# An antibody Fv against a HicB-like antitoxin domain

The binder covers a target surface made of a helix, the neighboring strands and their loops, where glutamates flank a hydrophobic patch. The target is a HicB-like antitoxin domain-containing protein from unclassified Candidatus Bathyarchaeota. All structures and changes in binding described here are predictions, not measurements.

Target: MGGVMVKVKGLKLTVVLREEEEGGYSAQCLELPGCISEGETREETLANIREAIEGYLEAFPEELDQLMRKKELVGDNCLRSYHPFLGVKSLRL

Starting binder: VH: EVQLQQSGPELVKPGASVKISCKASGYTSVKSSMNWVKQSHGKSLEWIGDIDTDDGKTSYNQKFKARATLTVDKSSSTAYMELRSLTSEDSAVYYCVKRFWIGLDFGNMIVWGTGTTVTVSS VL: DIVMTQSPASLAVSLGQRATISCRASKSLKRRSFNLLHWYQQKPGQPPKLLIYLASNLASGVPVRFSGSGSGTDFTLNIHPVEEEDVATYYCQHNSNSGMTFGSGTKLEIK

In silico complex, binder last:
Amino acid sequence: MGGVMVKVKGLKLTVVLREEEEGGYSAQCLELPGCISEGETREETLANIREAIEGYLEAFPEELDQLMRKKELVGDNCLRSYHPFLGVKSLRL
Amino acid sequence: EVQLQQSGPELVKPGASVKISCKASGYTSVKSSMNWVKQSHGKSLEWIGDIDTDDGKTSYNQKFKARATLTVDKSSSTAYMELRSLTSEDSAVYYCVKRFWIGLDFGNMIVWGTGTTVTVSS
Amino acid sequence: DIVMTQSPASLAVSLGQRATISCRASKSLKRRSFNLLHWYQQKPGQPPKLLIYLASNLASGVPVRFSGSGSGTDFTLNIHPVEEEDVATYYCQHNSNSGMTFGSGTKLEIK
Repeated sequence: MGGVMVKVKGLKLTVVLREEEEGGYSAQCLELPGCISEGETREETLANIREAIEGYLEAFPEELDQLMRKKELVGDNCLRSYHPFLGVKSLRL
Repeated sequence: EVQLQQSGPELVKPGASVKISCKASGYTSVKSSMNWVKQSHGKSLEWIGDIDTDDGKTSYNQKFKARATLTVDKSSSTAYMELRSLTSEDSAVYYCVKRFWIGLDFGNMIVWGTGTTVTVSS
Repeated sequence: DIVMTQSPASLAVSLGQRATISCRASKSLKRRSFNLLHWYQQKPGQPPKLLIYLASNLASGVPVRFSGSGSGTDFTLNIHPVEEEDVATYYCQHNSNSGMTFGSGTKLEIK
């Protein structure tokens, strides 16, 4: 289990990918509330979460604006400060 | 951004019907359903039903199925809930709630409407 | 169908103290590694506002004094320290293909 960086619309977003005990994978984008996906393989799940991120930002453009403003203030490194496996926010890179 | 503006407050007599509108602003190709939720005077929230905004397919809470009708007008991006045979128990705030089907089958992203107060009084 | 029961129904807490709100579901809300349980705050005259999604994740703009925990059927919302602006009713909420389910609600007051 670990975080994977996914680049969408110029943002580097953190995806937690988890292999499930019953088979398949699940994914969550930490910066986008409720943006989750699943799949049978790692590759499929990453493709599905990328598609979910794109749909999320299309449906909720104010979230995109907030993320772009946050990137401007704290840079790309802050967007990666959350380590998904540990559930702990990194303070700074 | 998606915002849901509901029609204004309604004062109606018992036995009448009410039809509440919910207009969505903001365009998106993301599939969604419009849900309706009742809240009686600071009490818990009750799901009434939903309607798929593309094909118009409906599902209803069995408690409301006989009296509620959900519709959509795609050309105006407006959803409607009609509730018939009103009683004092129907006095409540009614919310439209849009669920987005983003990447998953179970629709986990939600936008709430502004709420419509319905008062049933003789 | 899923029933969600919150406790307590109302809670009075001194400023600066901890408020703890429980939500119990009649069936597990877990799907793969996700707990499909959300927490909302509702102030009078306003629609509910998302606080916590997927049991433990803070929604955008929500202060870190809010936290969520739990898994399966038992979930907890914590507010520490409690501030005056936290006076509201709190709901747990679950989405499924069969609709939306809400907890019974917990009213928080400052004593």

Binder residues carry the label HC (heavy chain) or LC (light chain), and unlabelled residues belong to the target. Numbering is sequential along each chain. Each variant is built on, and compared with, the best design so far, called the template.

## The light-chain rim and the hydrophobic patch

Problem. LC Lys30, in CDR-L1, has no steady target contact. If LC Lys30Arg were made, would predicted binding suffer?

Solution. No, it would hold steady, and the template stays. The arginine keeps the positive charge and only grazes Glu22, probably too lightly to matter.

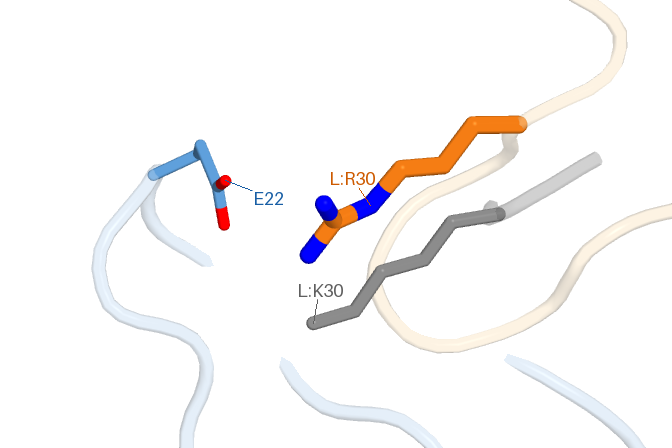
LC Lys30Arg beside target Glu22, with the old side chain gray, the new one orange and the target blue. Here and below, any dashes link polar atoms that lie close in one sampled model; the discussion ignores those that don't recur across predictions.

Problem. LC Ser56 and LC Ala59, in CDR-L2, make no lasting contact with the target. True or false: LC Ser56Asp with LC Ala59Lys is predicted to favor binding.

Solution. False; predicted binding is about the same, and neither is kept. Neither new charge finds a steady target partner. HC Asn108 loses its hydrogen bond to the Gly34 backbone at no evident net cost.

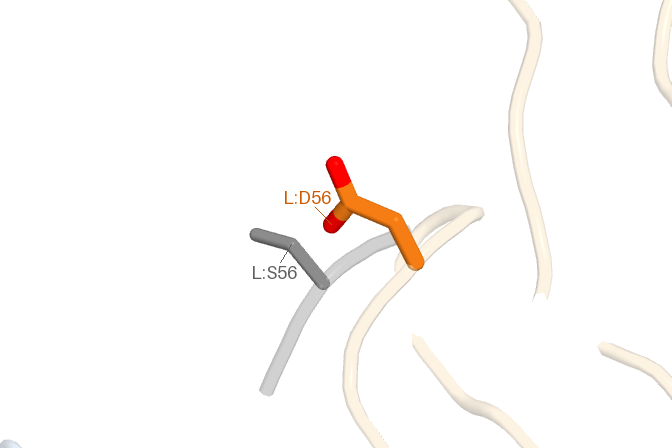
LC Ser56Asp, with no target residue near enough to draw.

Problem. HC Met109, in CDR-H3, lies against Tyr56 and Phe60. Is HC Met109Leu likely to strengthen predicted binding?

Solution. No, it is probably neutral, so the methionine stays. Leucine reaches the same rings, suggesting that a similarly sized hydrophobic side chain serves equally well.

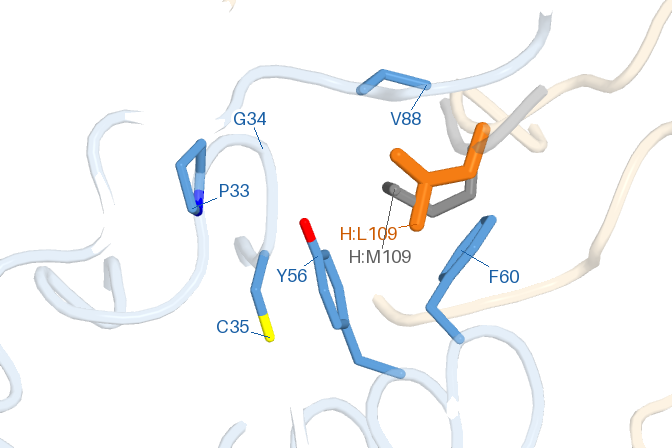
HC Met109Leu near target Tyr56 and Phe60.

Problem. HC Thr28 in CDR-H1 touches Glu58. In CDR-H3, HC Phe100 rests on Ala59 and Phe60, while HC Phe106 has no steady contact. Does combining HC Thr28Ile, HC Phe100Leu and HC Phe106Arg hurt predicted binding?

Solution. Yes, it hurts, and the variant is dropped. It cannot be placed reliably on the target. Losing an aromatic partner for Phe60 may contribute, but the substitutions cannot be judged separately.

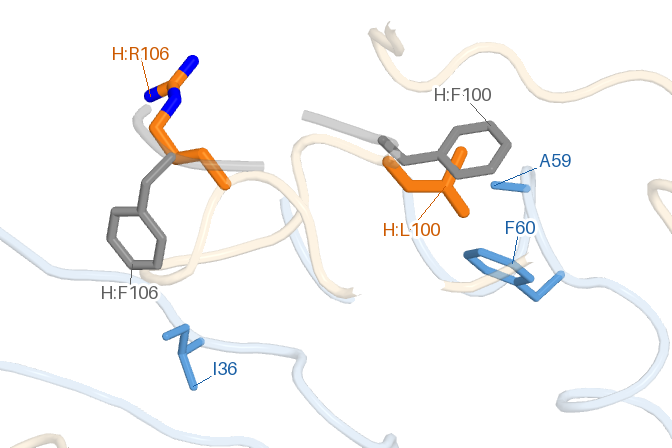
HC Phe100Leu and HC Phe106Arg, overlaid on the template's pose, near target Ile36, Ala59 and Phe60.

## The strands and their neighboring surfaces

Problem. HC Thr28 touches Glu58, while LC Ser33 in CDR-L1 contacts Arg18 and hydrogen-bonds to Glu20 and Ser26. If HC Thr28Ser and LC Ser33Tyr were made, would predicted binding suffer?

Solution. Yes, it would, and the template stands. The new serine only brushes Glu58 and Ala59. The tyrosine spreads over Glu20, Gly24, Tyr25, Ser26 and Glu38 and bonds to the Gly23 backbone, which may not repay the original hydrogen bonds or the looser heavy-chain contact.

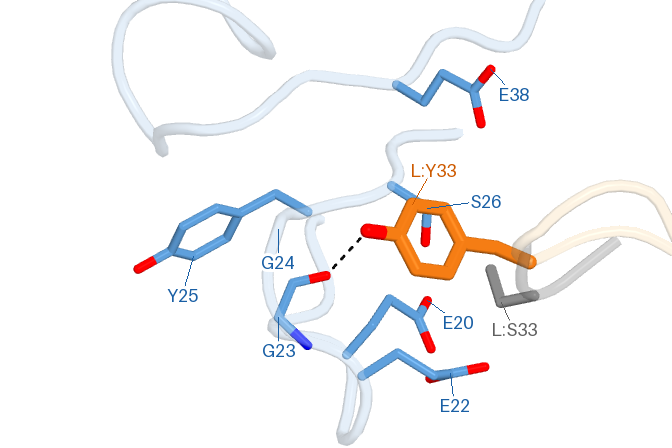
LC Ser33Tyr, with the old binder overlaid on the new pose, near target Glu20, Gly23, Ser26 and Glu38.

Problem. LC Phe34, in CDR-L1, covers Ser26 and Ile36. True or false: LC Phe34Leu is predicted to favor binding.

Solution. False; it is predicted to disfavor binding and is discarded. No dependable pose emerges. Leucine is also hydrophobic, so the strands probably need the ring's broad, flat face.

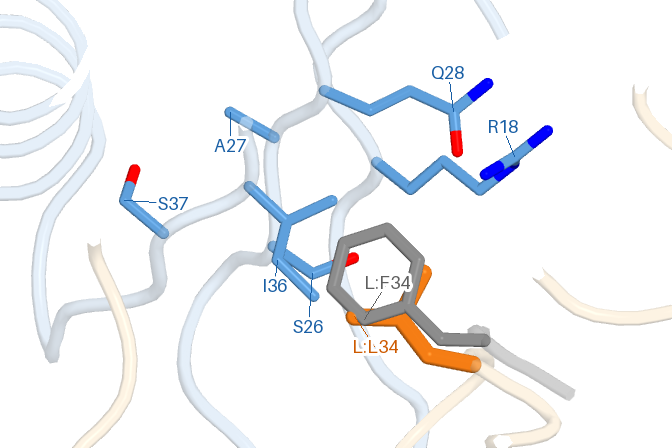
LC Phe34Leu near target Ser26 and Ile36.

Problem. HC Met109 meets Tyr56 and Phe60, whereas HC Asp55 (CDR-H2) and LC Gly99 (CDR-L3) lack steady contacts. Are HC Asp55Thr, HC Met109Phe and LC Gly99Pro together likely to strengthen predicted binding?

Solution. No, they probably weaken it greatly, and none is kept. The pose is uncertain. Phenylalanine may crowd the patch, or proline may distort a loop that needs glycine's flexibility.

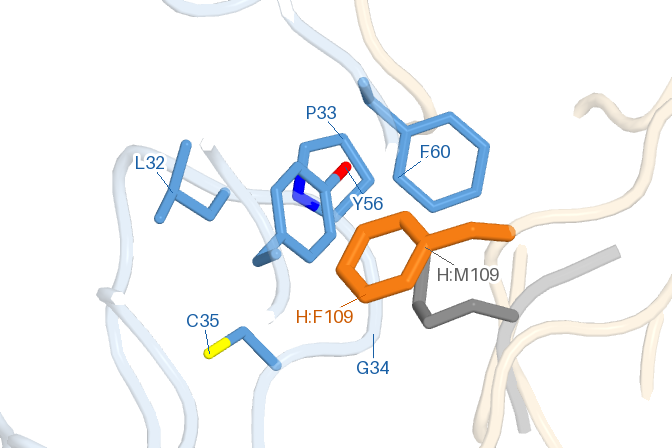
HC Met109Phe, overlaid on the template's pose, near target Tyr56 and Phe60.

Problem. LC Arg32, in CDR-L1, lies along Glu20 and Ser26, hydrogen-bonds to the Gly23 backbone and forms a salt bridge with Glu38. Does LC Arg32Thr hurt predicted binding?

Solution. Yes, it does, so the arginine stays. The variant has no reliable placement. Threonine is probably too short to reach the polar partners in this acidic pocket.

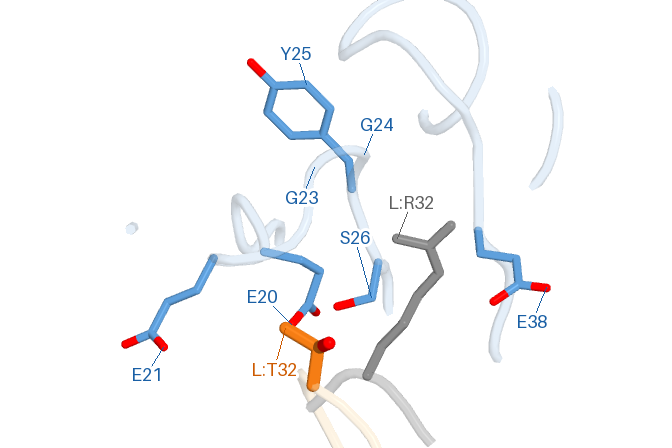
LC Arg32Thr, overlaid on the template's pose, near target Glu20, Gly23 and Glu38.

## Around CDR-H3 and the light-chain loops

Problem. LC Asn57 in CDR-L2 grazes Gln28, while HC Trp101 in CDR-H3 and LC Ala59 have no steady contact. If HC Trp101Lys, LC Asn57Ser and LC Ala59Lys were made, would predicted binding suffer?

Solution. No, it would actually improve, and this variant becomes the template. None of the new side chains holds onto the target, and HC Asn108 loses its bond to Gly34, so their contacts do not explain the gain. Added positive charge might suit the acidic surface, although no substitution is isolated.

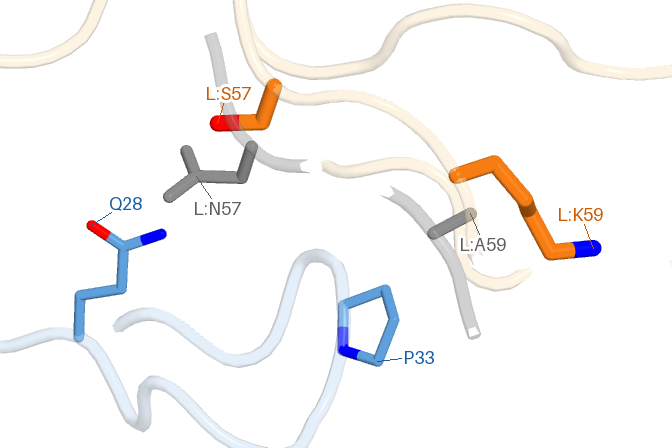
LC Asn57Ser and LC Ala59Lys near target Gln28 and Pro33.

Problem. In CDR-H3, HC Gly103 brushes Ile36 and Ala52, and HC Asn108 brushes Pro33. LC Ser33 hydrogen-bonds to Glu20 and Ser26. True or false: HC Gly103Pro, HC Asn108Gln and LC Ser33Tyr together are predicted to favor binding.

Solution. False; they are predicted to disfavor it and are dropped. Proline meets Asn48 and Ala52, glutamine bonds to the Gly34 backbone, and tyrosine rests on Arg18. However, the serine's bonds are gone, and HC Leu104 loses its packing and backbone hydrogen bond with Ile36. These losses may outweigh the new contacts.

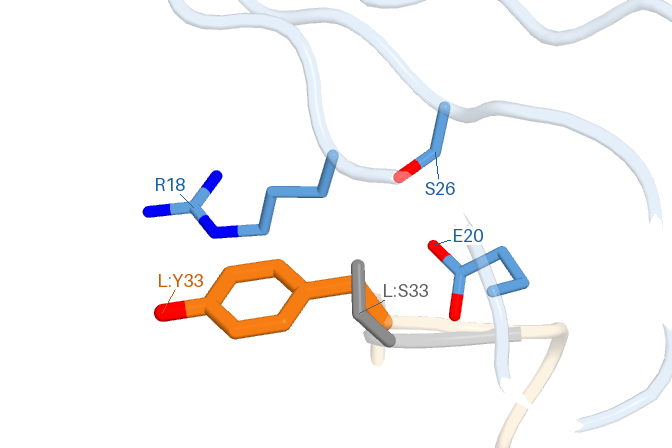
LC Ser33Tyr near target Arg18, Glu20 and Ser26.

Problem. HC Gly103 sits lightly against Ile36 and Ala52, and HC Leu104 covers Ile36, Ser37 and Glu38. LC Arg32 contacts Glu20 and Gly23 and forms salt bridges with Glu38 and Glu40. Are HC Gly103Asp, HC Leu104His and LC Arg32Tyr together likely to strengthen predicted binding?

Solution. No, they are probably neutral, and the template remains. Aspartate and histidine only skim the target, while tyrosine lies against Glu20 and Glu22 and hydrogen-bonds to Glu38. HC Phe106 now reaches Ile36 and HC Met109 reaches Cys35, perhaps offsetting the losses.

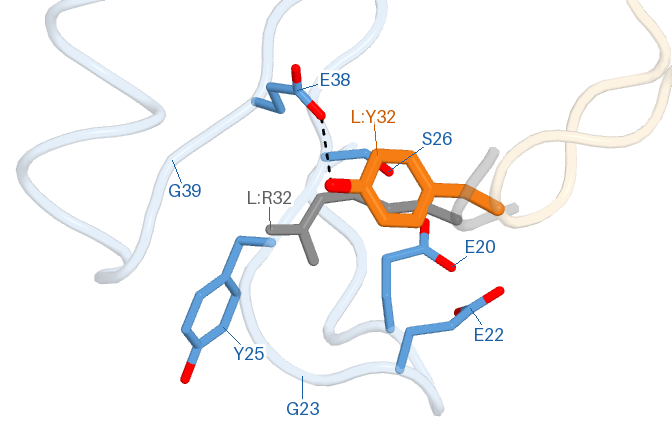
LC Arg32Tyr near target Glu20, Glu22 and Glu38.

Problem. HC Met109 now rests on Tyr56, and LC Arg31 in CDR-L1 forms a salt bridge with Glu38. Does pairing HC Met109Ala with LC Arg31Tyr hurt predicted binding?

Solution. No, it helps, and both enter the template. Alanine touches Tyr56 and Phe60, and tyrosine hydrogen-bonds to Glu38. HC Phe106 gains Ile36 and LC Ser60 bonds to Gln66, though LC Arg32 loses its bridge to Glu40. The smaller side chain may let CDR-H3 settle closer, but either substitution could be responsible.

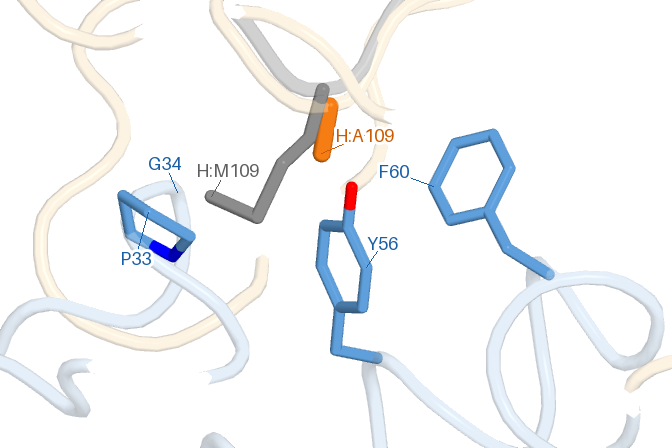
HC Met109Ala near target Tyr56 and Phe60.

## The helix face and the acidic pocket

Problem. HC Val111, in CDR-H3, contacts Phe60, while LC Ser33 now only grazes Arg18 and Glu20. If HC Val111Asp and LC Ser33Pro were made, would predicted binding suffer?

Solution. Yes, it would, so both are dropped. Aspartate loses hold of Phe60, and proline rests on Arg18 and Ser26. A carboxylate plausibly suits neither the ring nor the acidic surroundings, though proline may also strain CDR-L1.

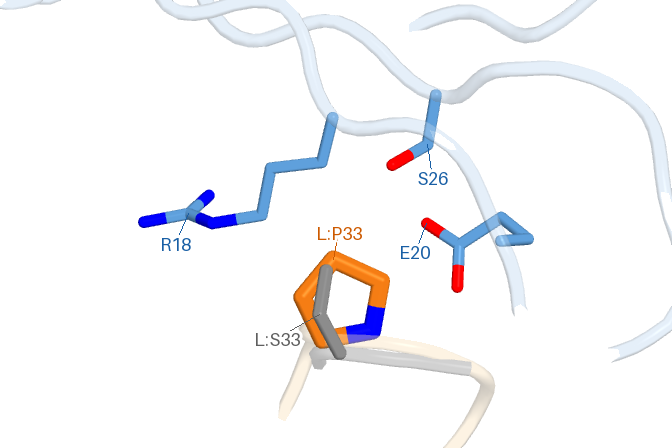
LC Ser33Pro near target Arg18, Glu20 and Ser26.

Problem. HC Ala109 touches Tyr56 and Phe60, and LC Arg32 engages Glu20, the Gly23 backbone and Glu38. True or false: HC Ala109Trp with LC Arg32His is predicted to favor binding.

Solution. False; the pair is predicted to disfavor binding and is not kept. Tryptophan adds contacts with Gly34 and Cys35, and histidine hydrogen-bonds to Glu22 and Glu38. The ring's bulk or the lost salt bridge may cost more than these contacts return.

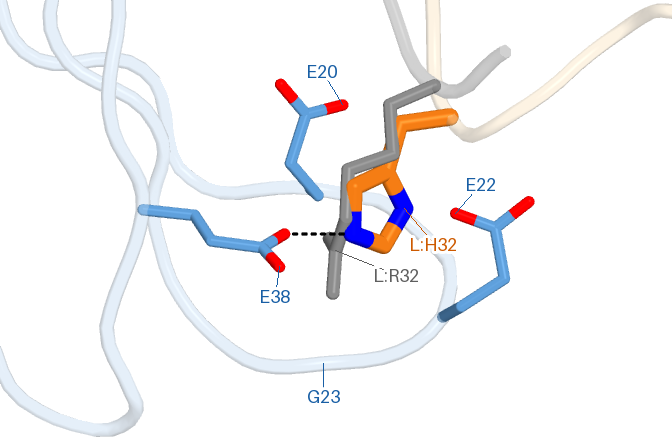
LC Arg32His near target Glu20, Glu22, Gly23 and Glu38.

Problem. HC Ser29 in CDR-H1 hydrogen-bonds to Glu58, HC Ile102 in CDR-H3 covers Ala52, Gly55 and Tyr56, and LC Ser33 brushes Arg18 and Glu20. Are HC Ser29Tyr, HC Ile102Leu and LC Ser33Thr together likely to strengthen predicted binding?

Solution. No, they are probably neutral, and the template is unchanged. Tyrosine leans on Glu58 without hydrogen bonding, leucine keeps Gly55 and Tyr56, and threonine meets Arg18. A new salt bridge from LC Lys59 to Glu63 may balance the losses.

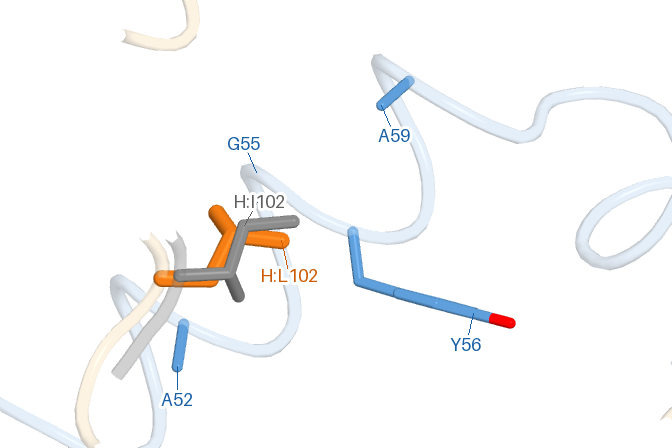
HC Ile102Leu near target Ala52, Gly55 and Tyr56.

Problem. HC Phe100 rests on Ala59 and Phe60, LC Arg32 engages Glu20, Gly23 and Glu38, and LC Ser60 in CDR-L2 hydrogen-bonds to Glu63 and Gln66. Does combining HC Phe100Lys, LC Arg32Tyr and LC Ser60Tyr hurt predicted binding?

Solution. Yes, severely, and the variant is discarded. No trustworthy pose is found. LC Arg32Tyr was tolerated in an earlier combination, so suspicion falls more on lysine at the hydrophobic patch or the added bulk in CDR-L2.

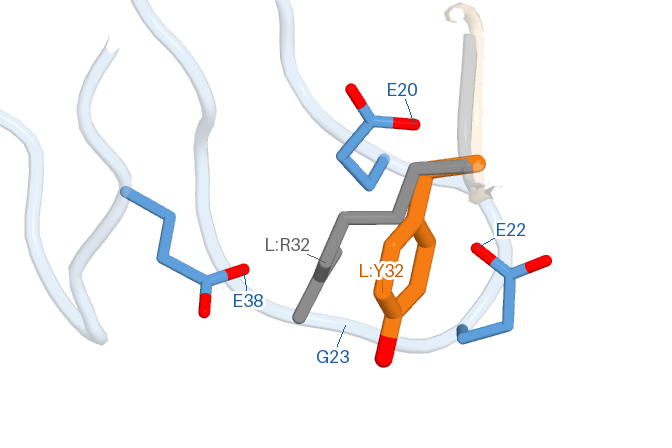
LC Arg32Tyr, overlaid on the template's pose, near target Glu20, Glu22, Gly23 and Glu38.

## CDR-L1 and CDR-L3

Problem. LC Tyr31 hydrogen-bonds to Glu38, and LC Ser33 lightly touches Arg18 and Glu20. If LC Tyr31Phe and LC Ser33Val were made, would predicted binding suffer?

Solution. Yes, it would, and the template stands. Phenylalanine lies against Glu38 and valine against Arg18. Each substitution removes a hydroxyl, probably a poor trade on such a charged surface.

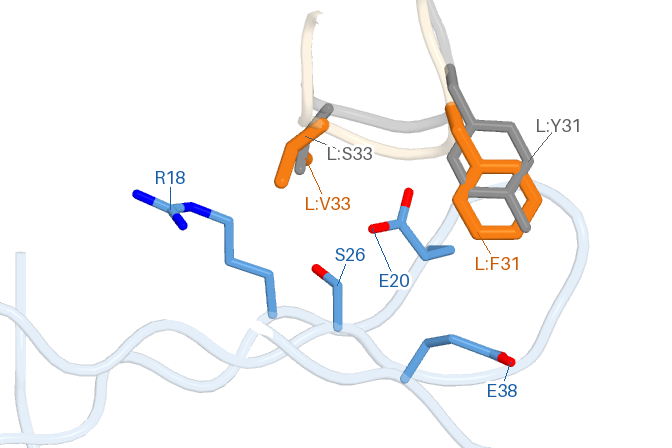
LC Ser33Val and LC Tyr31Phe near target Arg18, Glu20, Ser26 and Glu38.

Problem. LC Ser96, in CDR-L3, has no steady target contact. True or false: LC Ser96Leu is predicted to favor binding.

Solution. True, and it joins the template. Leucine makes no steady target contact either, so the interface offers no explanation. It might support the neighboring loops from within the antibody.

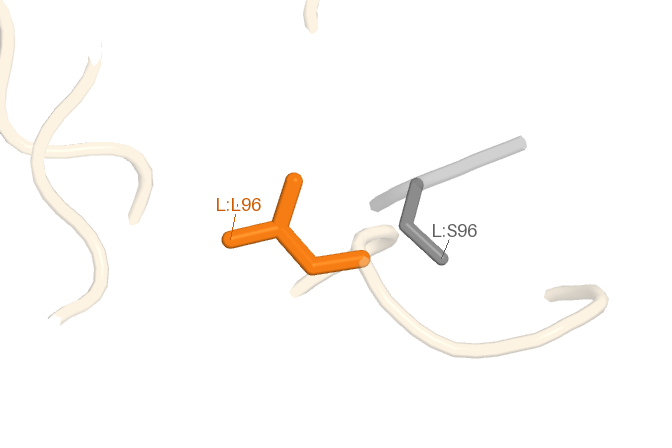
LC Ser96Leu, with no target residue near enough to draw.

## What the target asks of a binder

The best design carries HC Trp101Lys, HC Met109Ala, LC Arg31Tyr, LC Asn57Ser, LC Ala59Lys and LC Ser96Leu. Its predicted binding is far better than the starting binder's, with moderate confidence in the modelled interface.

Final binder: VH: EVQLQQSGPELVKPGASVKISCKASGYTSVKSSMNWVKQSHGKSLEWIGDIDTDDGKTSYNQKFKARATLTVDKSSSTAYMELRSLTSEDSAVYYCVKRFKIGLDFGNAIVWGTGTTVTVSS VL: DIVMTQSPASLAVSLGQRATISCRASKSLKYRSFNLLHWYQQKPGQPPKLLIYLASSLKSGVPVRFSGSGSGTDFTLNIHPVEEEDVATYYCQHNLNSGMTFGSGTKLEIK

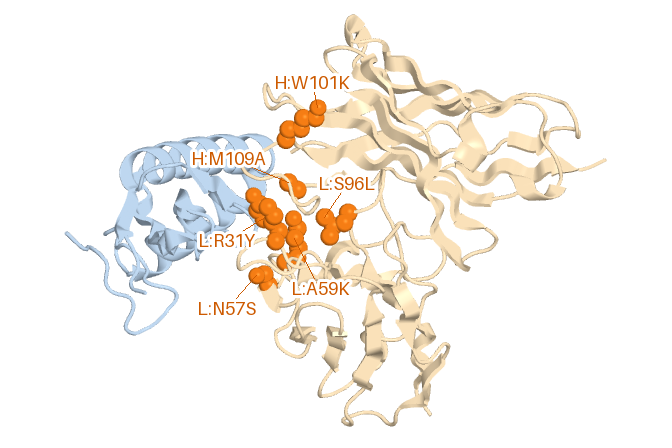
The final complex, with the target pale blue, the binder pale orange and the side chains that differ from the start as orange spheres.

Over the helix patch from Ala52 to Phe60, the predictions favor hydrophobic side chains: an aromatic at HC 100, an aliphatic at HC 102, and alanine or a medium-sized aliphatic at HC 109. Ile36 is covered by HC Leu104, HC Phe106 and LC Phe34, whose ring is preferred to leucine.

Around Glu20 and Glu38, they favor long hydrogen-bond donors, namely tyrosine at LC 31 and arginine at LC 32, beside a small hydroxyl-bearing residue at LC 33. HC Ser29 and LC Ser60 supply polar contacts to Glu58 and Gln66 at the rim.

The clearest changes to avoid, each predicted to weaken binding on its own, are threonine at LC 32 and leucine at LC 34. Less certainly, because they appear only in combinations, the predictions disfavor large aromatics at HC 109, charges at HC 100 or HC 111, and bulky or nonpolar residues at LC 33.